Engineer: This site on a DUF493 domain-containing protein from Gammaproteobacteria mixes greasy side chains with charged ones, so a binder must cover the former without stranding the latter away from water. Our binder is a nanobody, and both chains are numbered sequentially.

The target is: MSNDTLLEFPCEFPIKMMGKDTDEFHATARALVEKHTGPLDDTRIQTAQSRNGRFVSITVTVEAVSQQQLDAIYTDVSAHEAVLMAL

The starting nanobody is: QVQLVESGGGSVQPGESLRLSCQASGRDFWIVTMAWYRQAPGKQRELVARIEGYYRTSYGDSAWGRFTISRDNTRNTVYLQMTSLNVEDTAVYYCNGRAKDIDDLPEEYEYWGRGTQVTVSS

The two are predicted to dock like this:
Amino acid sequence: MSNDTLLEFPCEFPIKMMGKDTDEFHATARALVEKHTGPLDDTRIQTAQSRNGRFVSITVTVEAVSQQQLDAIYTDVSAHEAVLMAL
Amino acid sequence: QVQLVESGGGSVQPGESLRLSCQASGRDFWIVTMAWYRQAPGKQRELVARIEGYYRTSYGDSAWGRFTISRDNTRNTVYLQMTSLNVEDTAVYYCNGRAKDIDDLPEEYEYWGRGTQVTVSS
Repeated sequence: MSNDTLLEFPCEFPIKMMGKDTDEFHATARALVEKHTGPLDDTRIQTAQSRNGRFVSITVTVEAVSQQQLDAIYTDVSAHEAVLMAL
Repeated sequence: QVQLVESGGGSVQPGESLRLSCQASGRDFWIVTMAWYRQAPGKQRELVARIEGYYRTSYGDSAWGRFTISRDNTRNTVYLQMTSLNVEDTAVYYCNGRAKDIDDLPEEYEYWGRGTQVTVSS
């Protein structure tokens, strides 16, 4: 009940991750999503720095094909120590 | 720094539908959770619906089966679609948001809108 979704698949879905602004995090954020989607082109990835420049948000927009796919991505993303926050 | 603004309230007859909207605005905050609460005259404020992230929803007992919360995947706007309204649904409906400031983690802050009145009467 509490985890029911109103999404209609397939859909364009923005997966937003926050971490320290390092090459490692940029590579990790992309890899975590690509594990479940396959290769993504660079146009699907947007980045923005925090006000103080200490952190970066990375938004990976995917064509999500199922709730199960999204749940799997978020499980991996939320478990990774480099990902400080995810939406 | 986050501002929540509700809209879509009004007067309707029993059995009708209404859609509430809540627009979140602000810079450098991540809105982690959005929710609707309501408060009827003489009653305590109660949870109506909550959405965590972009798709994980939960509902209070009074809303189950009749109301649907959703969030716009491309912006910080949350909706409450209300159907089969009855007089017991008359209340001020409040938007609630929980947000994290990226540069102040792990702190999470709570924000409330001013509320929008929903009146169901024949």

Analyst: All structures and outcomes here are computed, with effects judged by comparing predicted interfaces rather than by measurement. The starting design is our baseline, and it has no reliable placement on the target.

Engineer: What happens with Trp30→Phe and Ile31→Pro in the binder's CDR1, plus Thr57→Ile in CDR2?

Analyst: The old residues have no contacts we can trust. Predicted binding is about the same, and the variant is also unplaced.

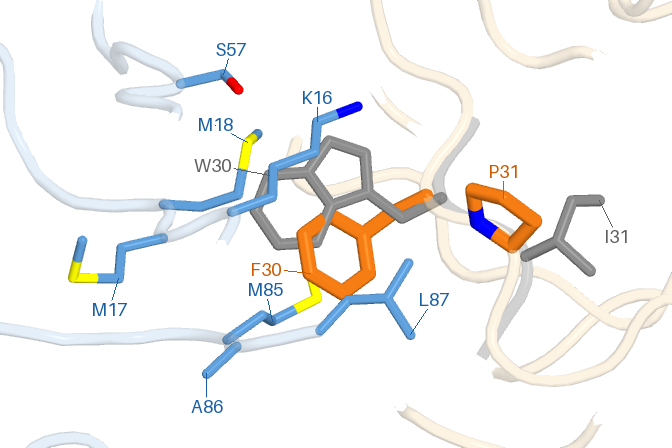
Trp30→Phe and Ile31→Pro near target Lys16, Met18 and Leu87, with old side chains gray, new ones orange and target residues blue. Here and below, any dashes link polar atoms that lie close in one sampled model; a bond that most other predictions lack is treated as absent in the text.

Engineer: And Arg56→Leu and Thr57→Met in CDR2, with Asp101→Trp in CDR3?

Analyst: The variant is level with the baseline by the score. These greasier side chains bring no dependable pose.

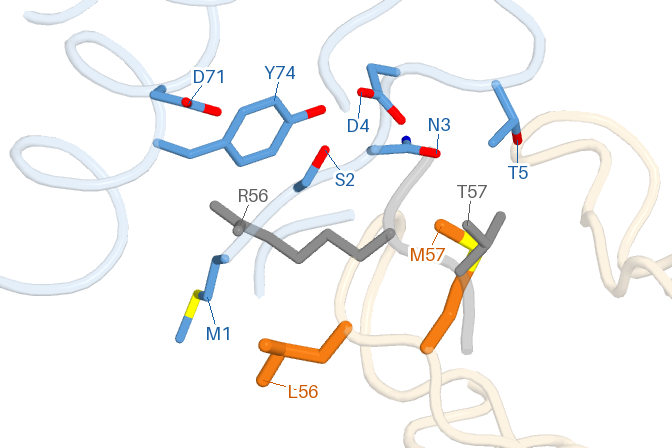
Arg56→Leu and Thr57→Met with target Asp4, Thr5 and Asp71.

Engineer: What about Tyr54→Arg in CDR2 with Asp103→Glu in CDR3?

Analyst: Predicted binding hardly moves, and the placement stays uncertain.

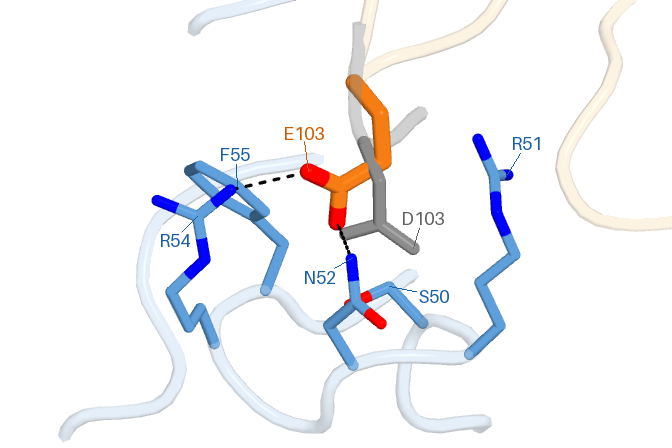
Asp103→Glu with target Ser50, Arg51 and Arg54.

Engineer: Suppose CDR2 loses two hydroxyls, through Tyr54→Phe and Tyr55→Phe?

Analyst: It is neither a better nor a poorer predicted binder. Without a settled pose, the hydroxyls' role is unclear.

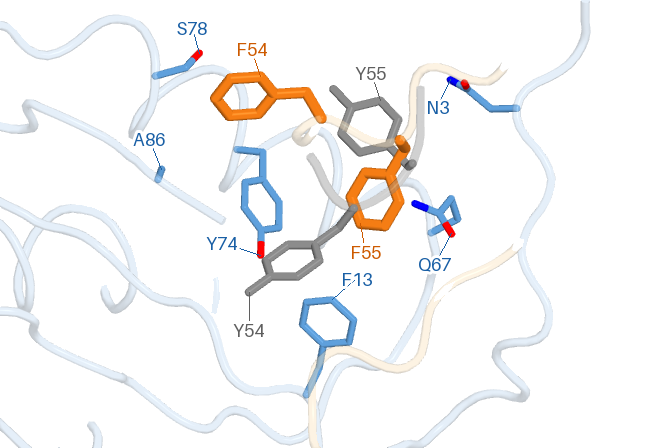
Tyr54→Phe and Tyr55→Phe with target Phe13, Gln67 and Tyr74.

Engineer: And Leu105→Ser alone, in CDR3?

Analyst: That is predicted to weaken binding. Neither version docks convincingly, so contacts cannot explain it, and the starting design remains the baseline.

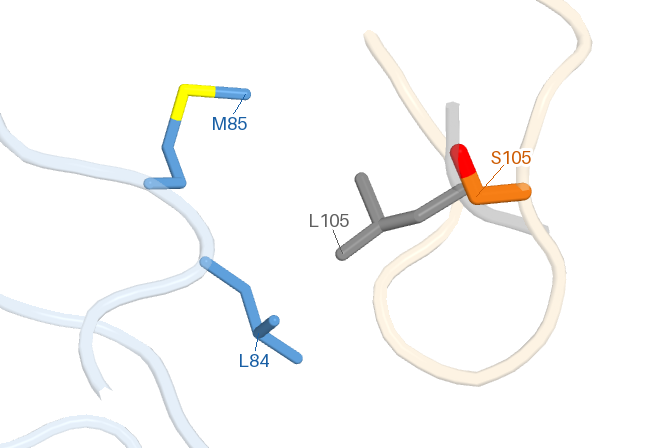
Leu105→Ser with target Leu84 and Met85.

Engineer: How about Ile31→Phe, Tyr55→His and Leu105→Thr, one in each CDR?

Analyst: This variant is a better predicted binder and becomes the baseline. A credible pose appears, with His55 against target Asp4, Phe31 grazing target Leu87, and Thr105 lacking a consistent partner. Histidine's polar ring may suit the acidic neighbor, but the three changes share the credit.

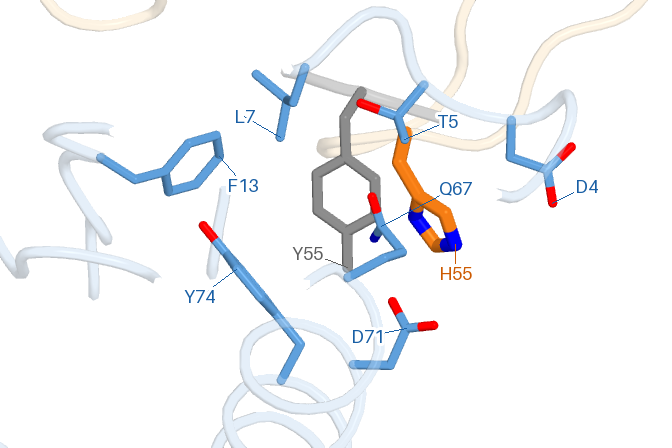
Tyr55→His with target Asp4, Thr5 and Leu7.

Engineer: Now Arg56→Tyr with Asp103→Glu. Binder Arg56 has no regular partner, while Asp103 hydrogen-bonds to target Ser50, Arg51, Asn52 and Arg54.

Analyst: The pair is superior by the score, and both changes carry forward. Glu103 keeps most of those bonds and adds a salt bridge to target Arg54, plausibly because it reaches one carbon farther. Tyr56 only brushes target Ser2. The glutamate made no evident difference in the earlier unplaced variant, so its value may depend on the pose.

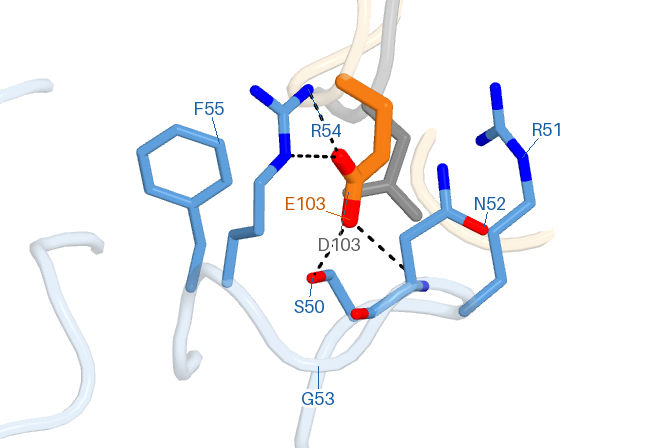
Asp103→Glu with target Ser50, Asn52 and Arg54.

Engineer: What of Arg27→Tyr, Asp28→Val and Tyr54→Thr? In CDR1, Arg27 bonds to the backbone of target Gln49, and Asp28 forms a salt bridge with target Arg51. Tyr54 lies against target Phe13 and Tyr74 and bonds to Asp71.

Analyst: They are predicted to weaken binding greatly, and the pose becomes unreliable. Removing a charge pair and an aromatic contact together probably costs too much, though the shares are unknown.

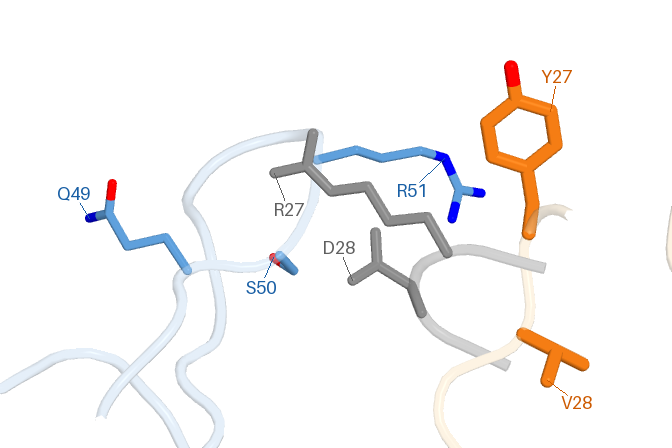
Arg27→Tyr and Asp28→Val with target Gln49, Ser50 and Arg51.

Engineer: And Gly53→Tyr with Tyr54→Arg, in CDR2? Gly53 just skims target Leu87, and Tyr54 has the contacts I described.

Analyst: This is a far better predicted binder, so it is the new baseline. Tyr53 rests on target Phe13, Pro14, Lys16 and Leu87 and bonds to Pro14's backbone, apparently filling space that glycine left empty. Binder Arg54 keeps contact with target Phe13 and Tyr74 while forming a salt bridge with Asp71. Arginine can both lie along rings and pair with an acid, but neither change is isolated here.

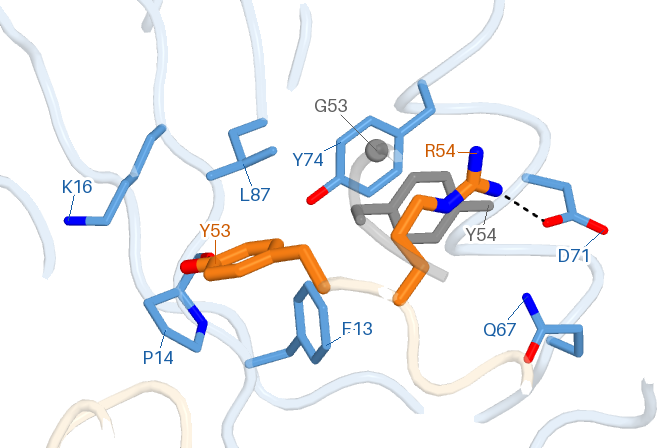
Gly53→Tyr and Tyr54→Arg with target Phe13, Pro14, Asp71 and Leu87.

Engineer: Then what about Arg54→Pro with Ile102→Ser? That arginine holds the salt bridge, and CDR3's Ile102 sits against target Ser50 and Met85.

Analyst: The variant is far inferior by the score, with no trustworthy pose. Proline cannot pair with target Asp71, and serine offers little greasy surface to Met85. Either loss could be responsible.

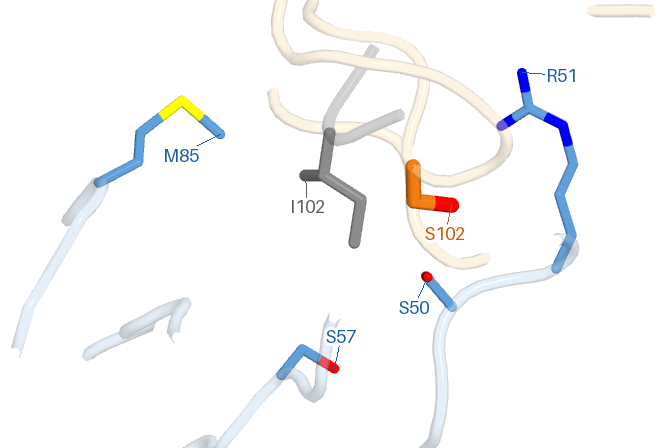
Ile102→Ser with target Ser50 and Met85.

Engineer: How do Arg27→Leu and Tyr56→Gln fare? Arg27 touches target Gln49 and Arg51, and Tyr56 now hydrogen-bonds to target Gln67.

Analyst: They are predicted to weaken binding sharply. The pose shifts, neither new residue finds a lasting partner, and binder Asp28 loses contacts with target Ser50 and Arg51. A new salt bridge from binder Asp104 to target Arg54 evidently does not compensate.

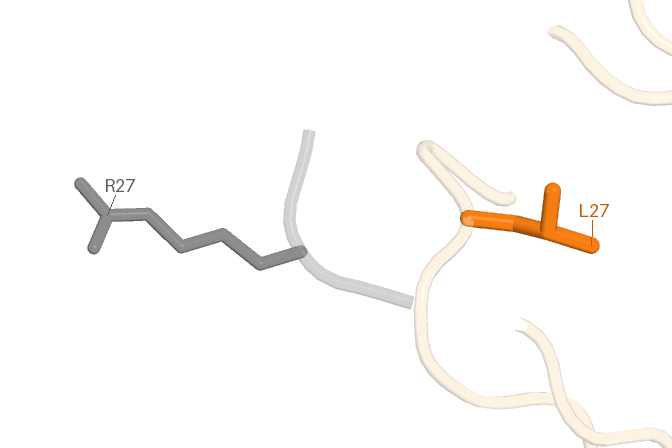
Arg27→Leu, with no target residue close enough to be drawn.

Engineer: And Phe29→Tyr, at a CDR1 position without a stable target contact?

Analyst: Predicted binding is essentially unchanged, so the baseline stays. Tyrosine also finds no partner, which likely leaves its hydroxyl with little to do.

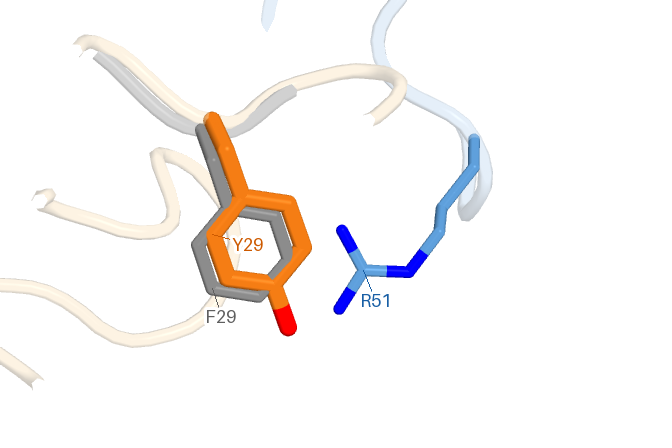
Phe29→Tyr with target Arg51.

Engineer: What does Thr57→Pro do? The threonine bonds to the backbone of target Asp4.

Analyst: It is predicted to strengthen binding and joins the baseline. Pro57 gives up that bond and nestles against target Leu6. Binder His55 also gains contact with Leu6, and Tyr56 with target Asp4. Proline restricts the backbone, so it may hold CDR2 in a shape that fits the target's N-terminal segment.

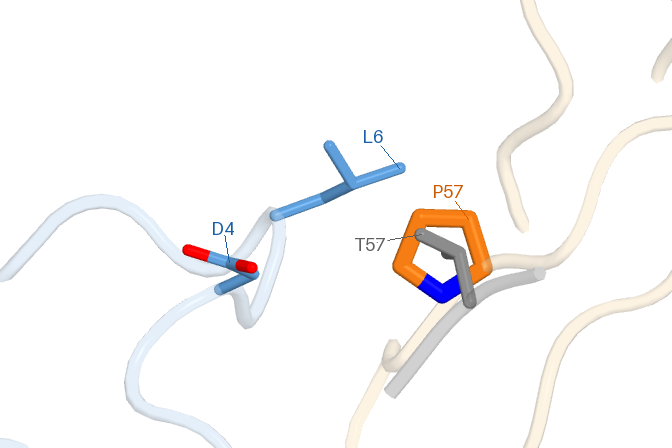
Thr57→Pro with target Asp4 and Leu6.

Engineer: And Tyr53→Ile? The tyrosine covers target Phe13, Pro14, Lys16 and Leu87, with a bond to Pro14's backbone.

Analyst: That single change makes a much poorer predicted binder, which no longer docks reliably. Greasiness alone seems insufficient: isoleucine, like the original glycine, lacks both the broad ring and the hydroxyl.

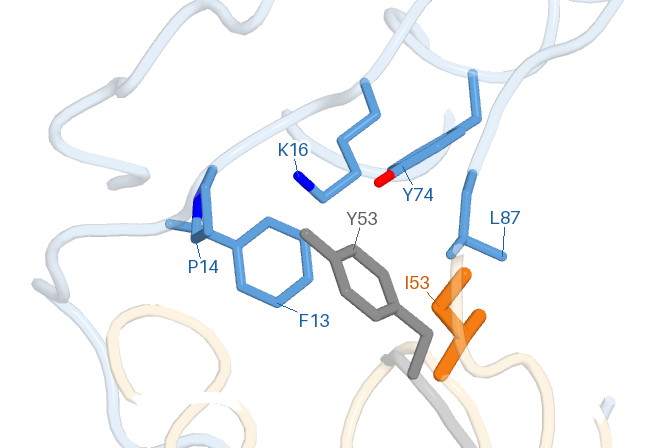
Tyr53→Ile with target Phe13, Pro14, Lys16 and Leu87.

Engineer: What about Trp30→Tyr with Tyr56→Gln? Trp30 spans target Lys16, Met17, Met18, Met85, Ala86 and Leu87. Tyr56 lies on target Asp4 and Thr5 and bonds to Gln67.

Analyst: By the score, it is inferior by a wide margin. Tyr30 picks up target Ser57 but loses Met17, Met85 and Ala86, suggesting that one ring covers this patch less well than two. Gln56 makes only glancing contacts and lacks the Gln67 bond, so both changes may contribute.

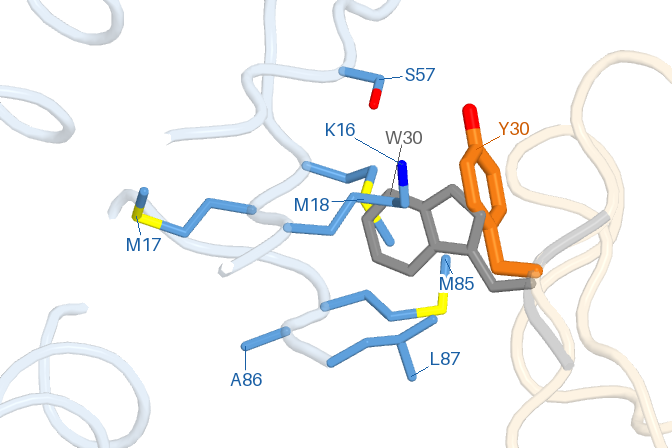
Trp30→Tyr with target Met17, Met18, Met85 and Leu87.

Engineer: And Arg54→Tyr with His55→Tyr, restoring the original residues? Binder Arg54 pairs with target Asp71 and bonds through its backbone to Thr5. His55 touches target Leu6 and Leu7 and shares a backbone hydrogen bond with Leu6.

Analyst: Together they are predicted to weaken binding severely. Tyr54 still meets target Phe13 and Tyr74, but has only a hydrogen bond to Asp71. Tyr55 has no persistent contact, both backbone bonds vanish, and binder Tyr56 loses target Gln67. CDR2 seems to grip the N-terminal segment as a unit.

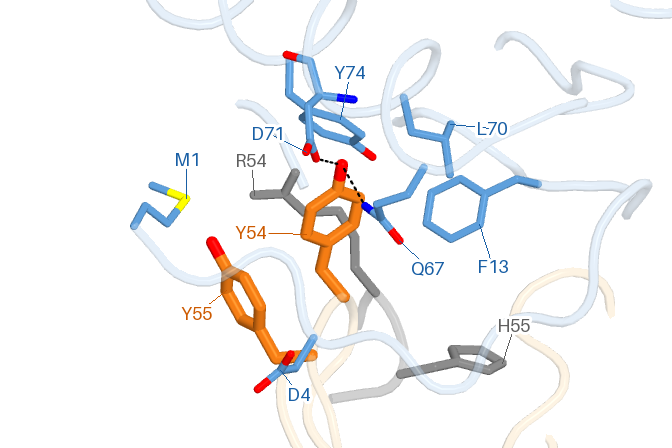
Arg54→Tyr and His55→Tyr with target Asp4, Phe13, Asp71 and Tyr74.

Engineer: What of Ile51→Met with Tyr56→Asn, in CDR2? Ile51 lightly touches target Leu6, and Tyr56 contacts target Asp4, Thr5 and Gln67.

Analyst: It is a poorer predicted binder. Met51 remains marginal, while Asn56 only grazes the N-terminal segment and misses target Gln67. Losing the ring is the likelier cause, consistent with both glutamine variants, although position 56 never changes alone.

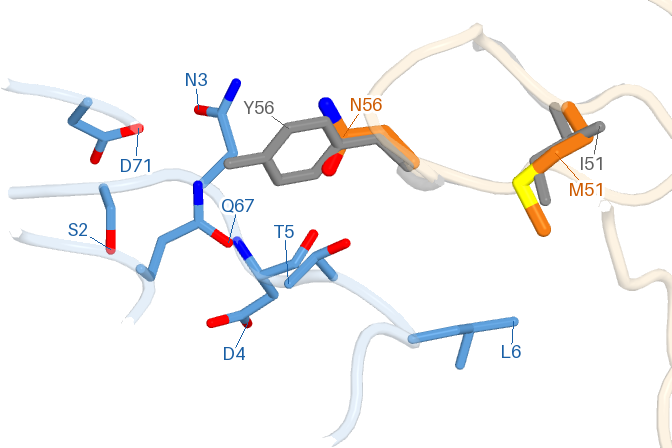
Ile51→Met and Tyr56→Asn with target Asp4, Thr5, Leu6 and Gln67.

Engineer: Which design is best overall?

Analyst: The baseline carrying Ile31→Phe, Gly53→Tyr, Tyr54→Arg, Tyr55→His, Arg56→Tyr, Thr57→Pro, Asp103→Glu and Leu105→Thr. It is a far better predicted binder than the start, with a confidently modelled interface.

Its sequence is: QVQLVESGGGSVQPGESLRLSCQASGRDFWFVTMAWYRQAPGKQRELVARIEYRHYPSYGDSAWGRFTISRDNTRNTVYLQMTSLNVEDTAVYYCNGRAKDIEDTPEEYEYWGRGTQVTVSS

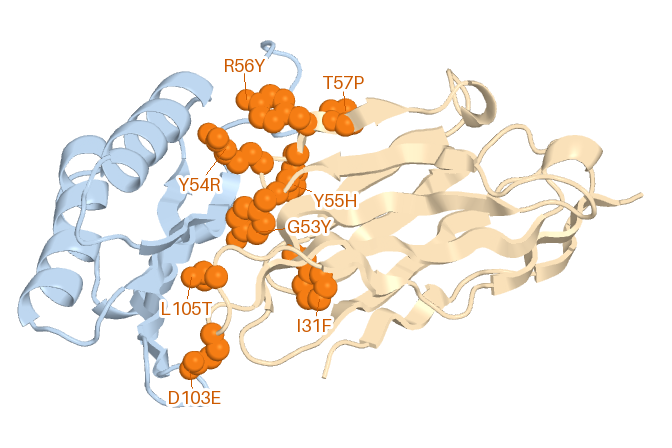
The whole final complex, with the target pale blue, the binder pale orange and side chains that differ from the start as orange spheres.

Engineer: So what does this target want from a binder?

Analyst: The predictions favor broad rings on its exposed strands: binder Trp30 over target Met18, Met85 and Leu87, and Tyr53 beside target Phe13 and Pro14. Binder Ile102 adds greasy cover at those methionines.

They also favor matched charges, with binder Arg54 facing target Asp71, Asp28 and Asp101 facing target Arg51, and Glu103 facing target Arg54. Binder Arg27 bonds to the backbone nearby, while His55, Tyr56 and Pro57 fit along the target's N-terminal segment.

They argue against shrinking the rings at binder positions 30, 53 and 56, or removing the charges at 27, 28 and 54. Single changes support Tyr53 and Pro57 most directly, and the rest is inferred from combined changes and modelled contacts.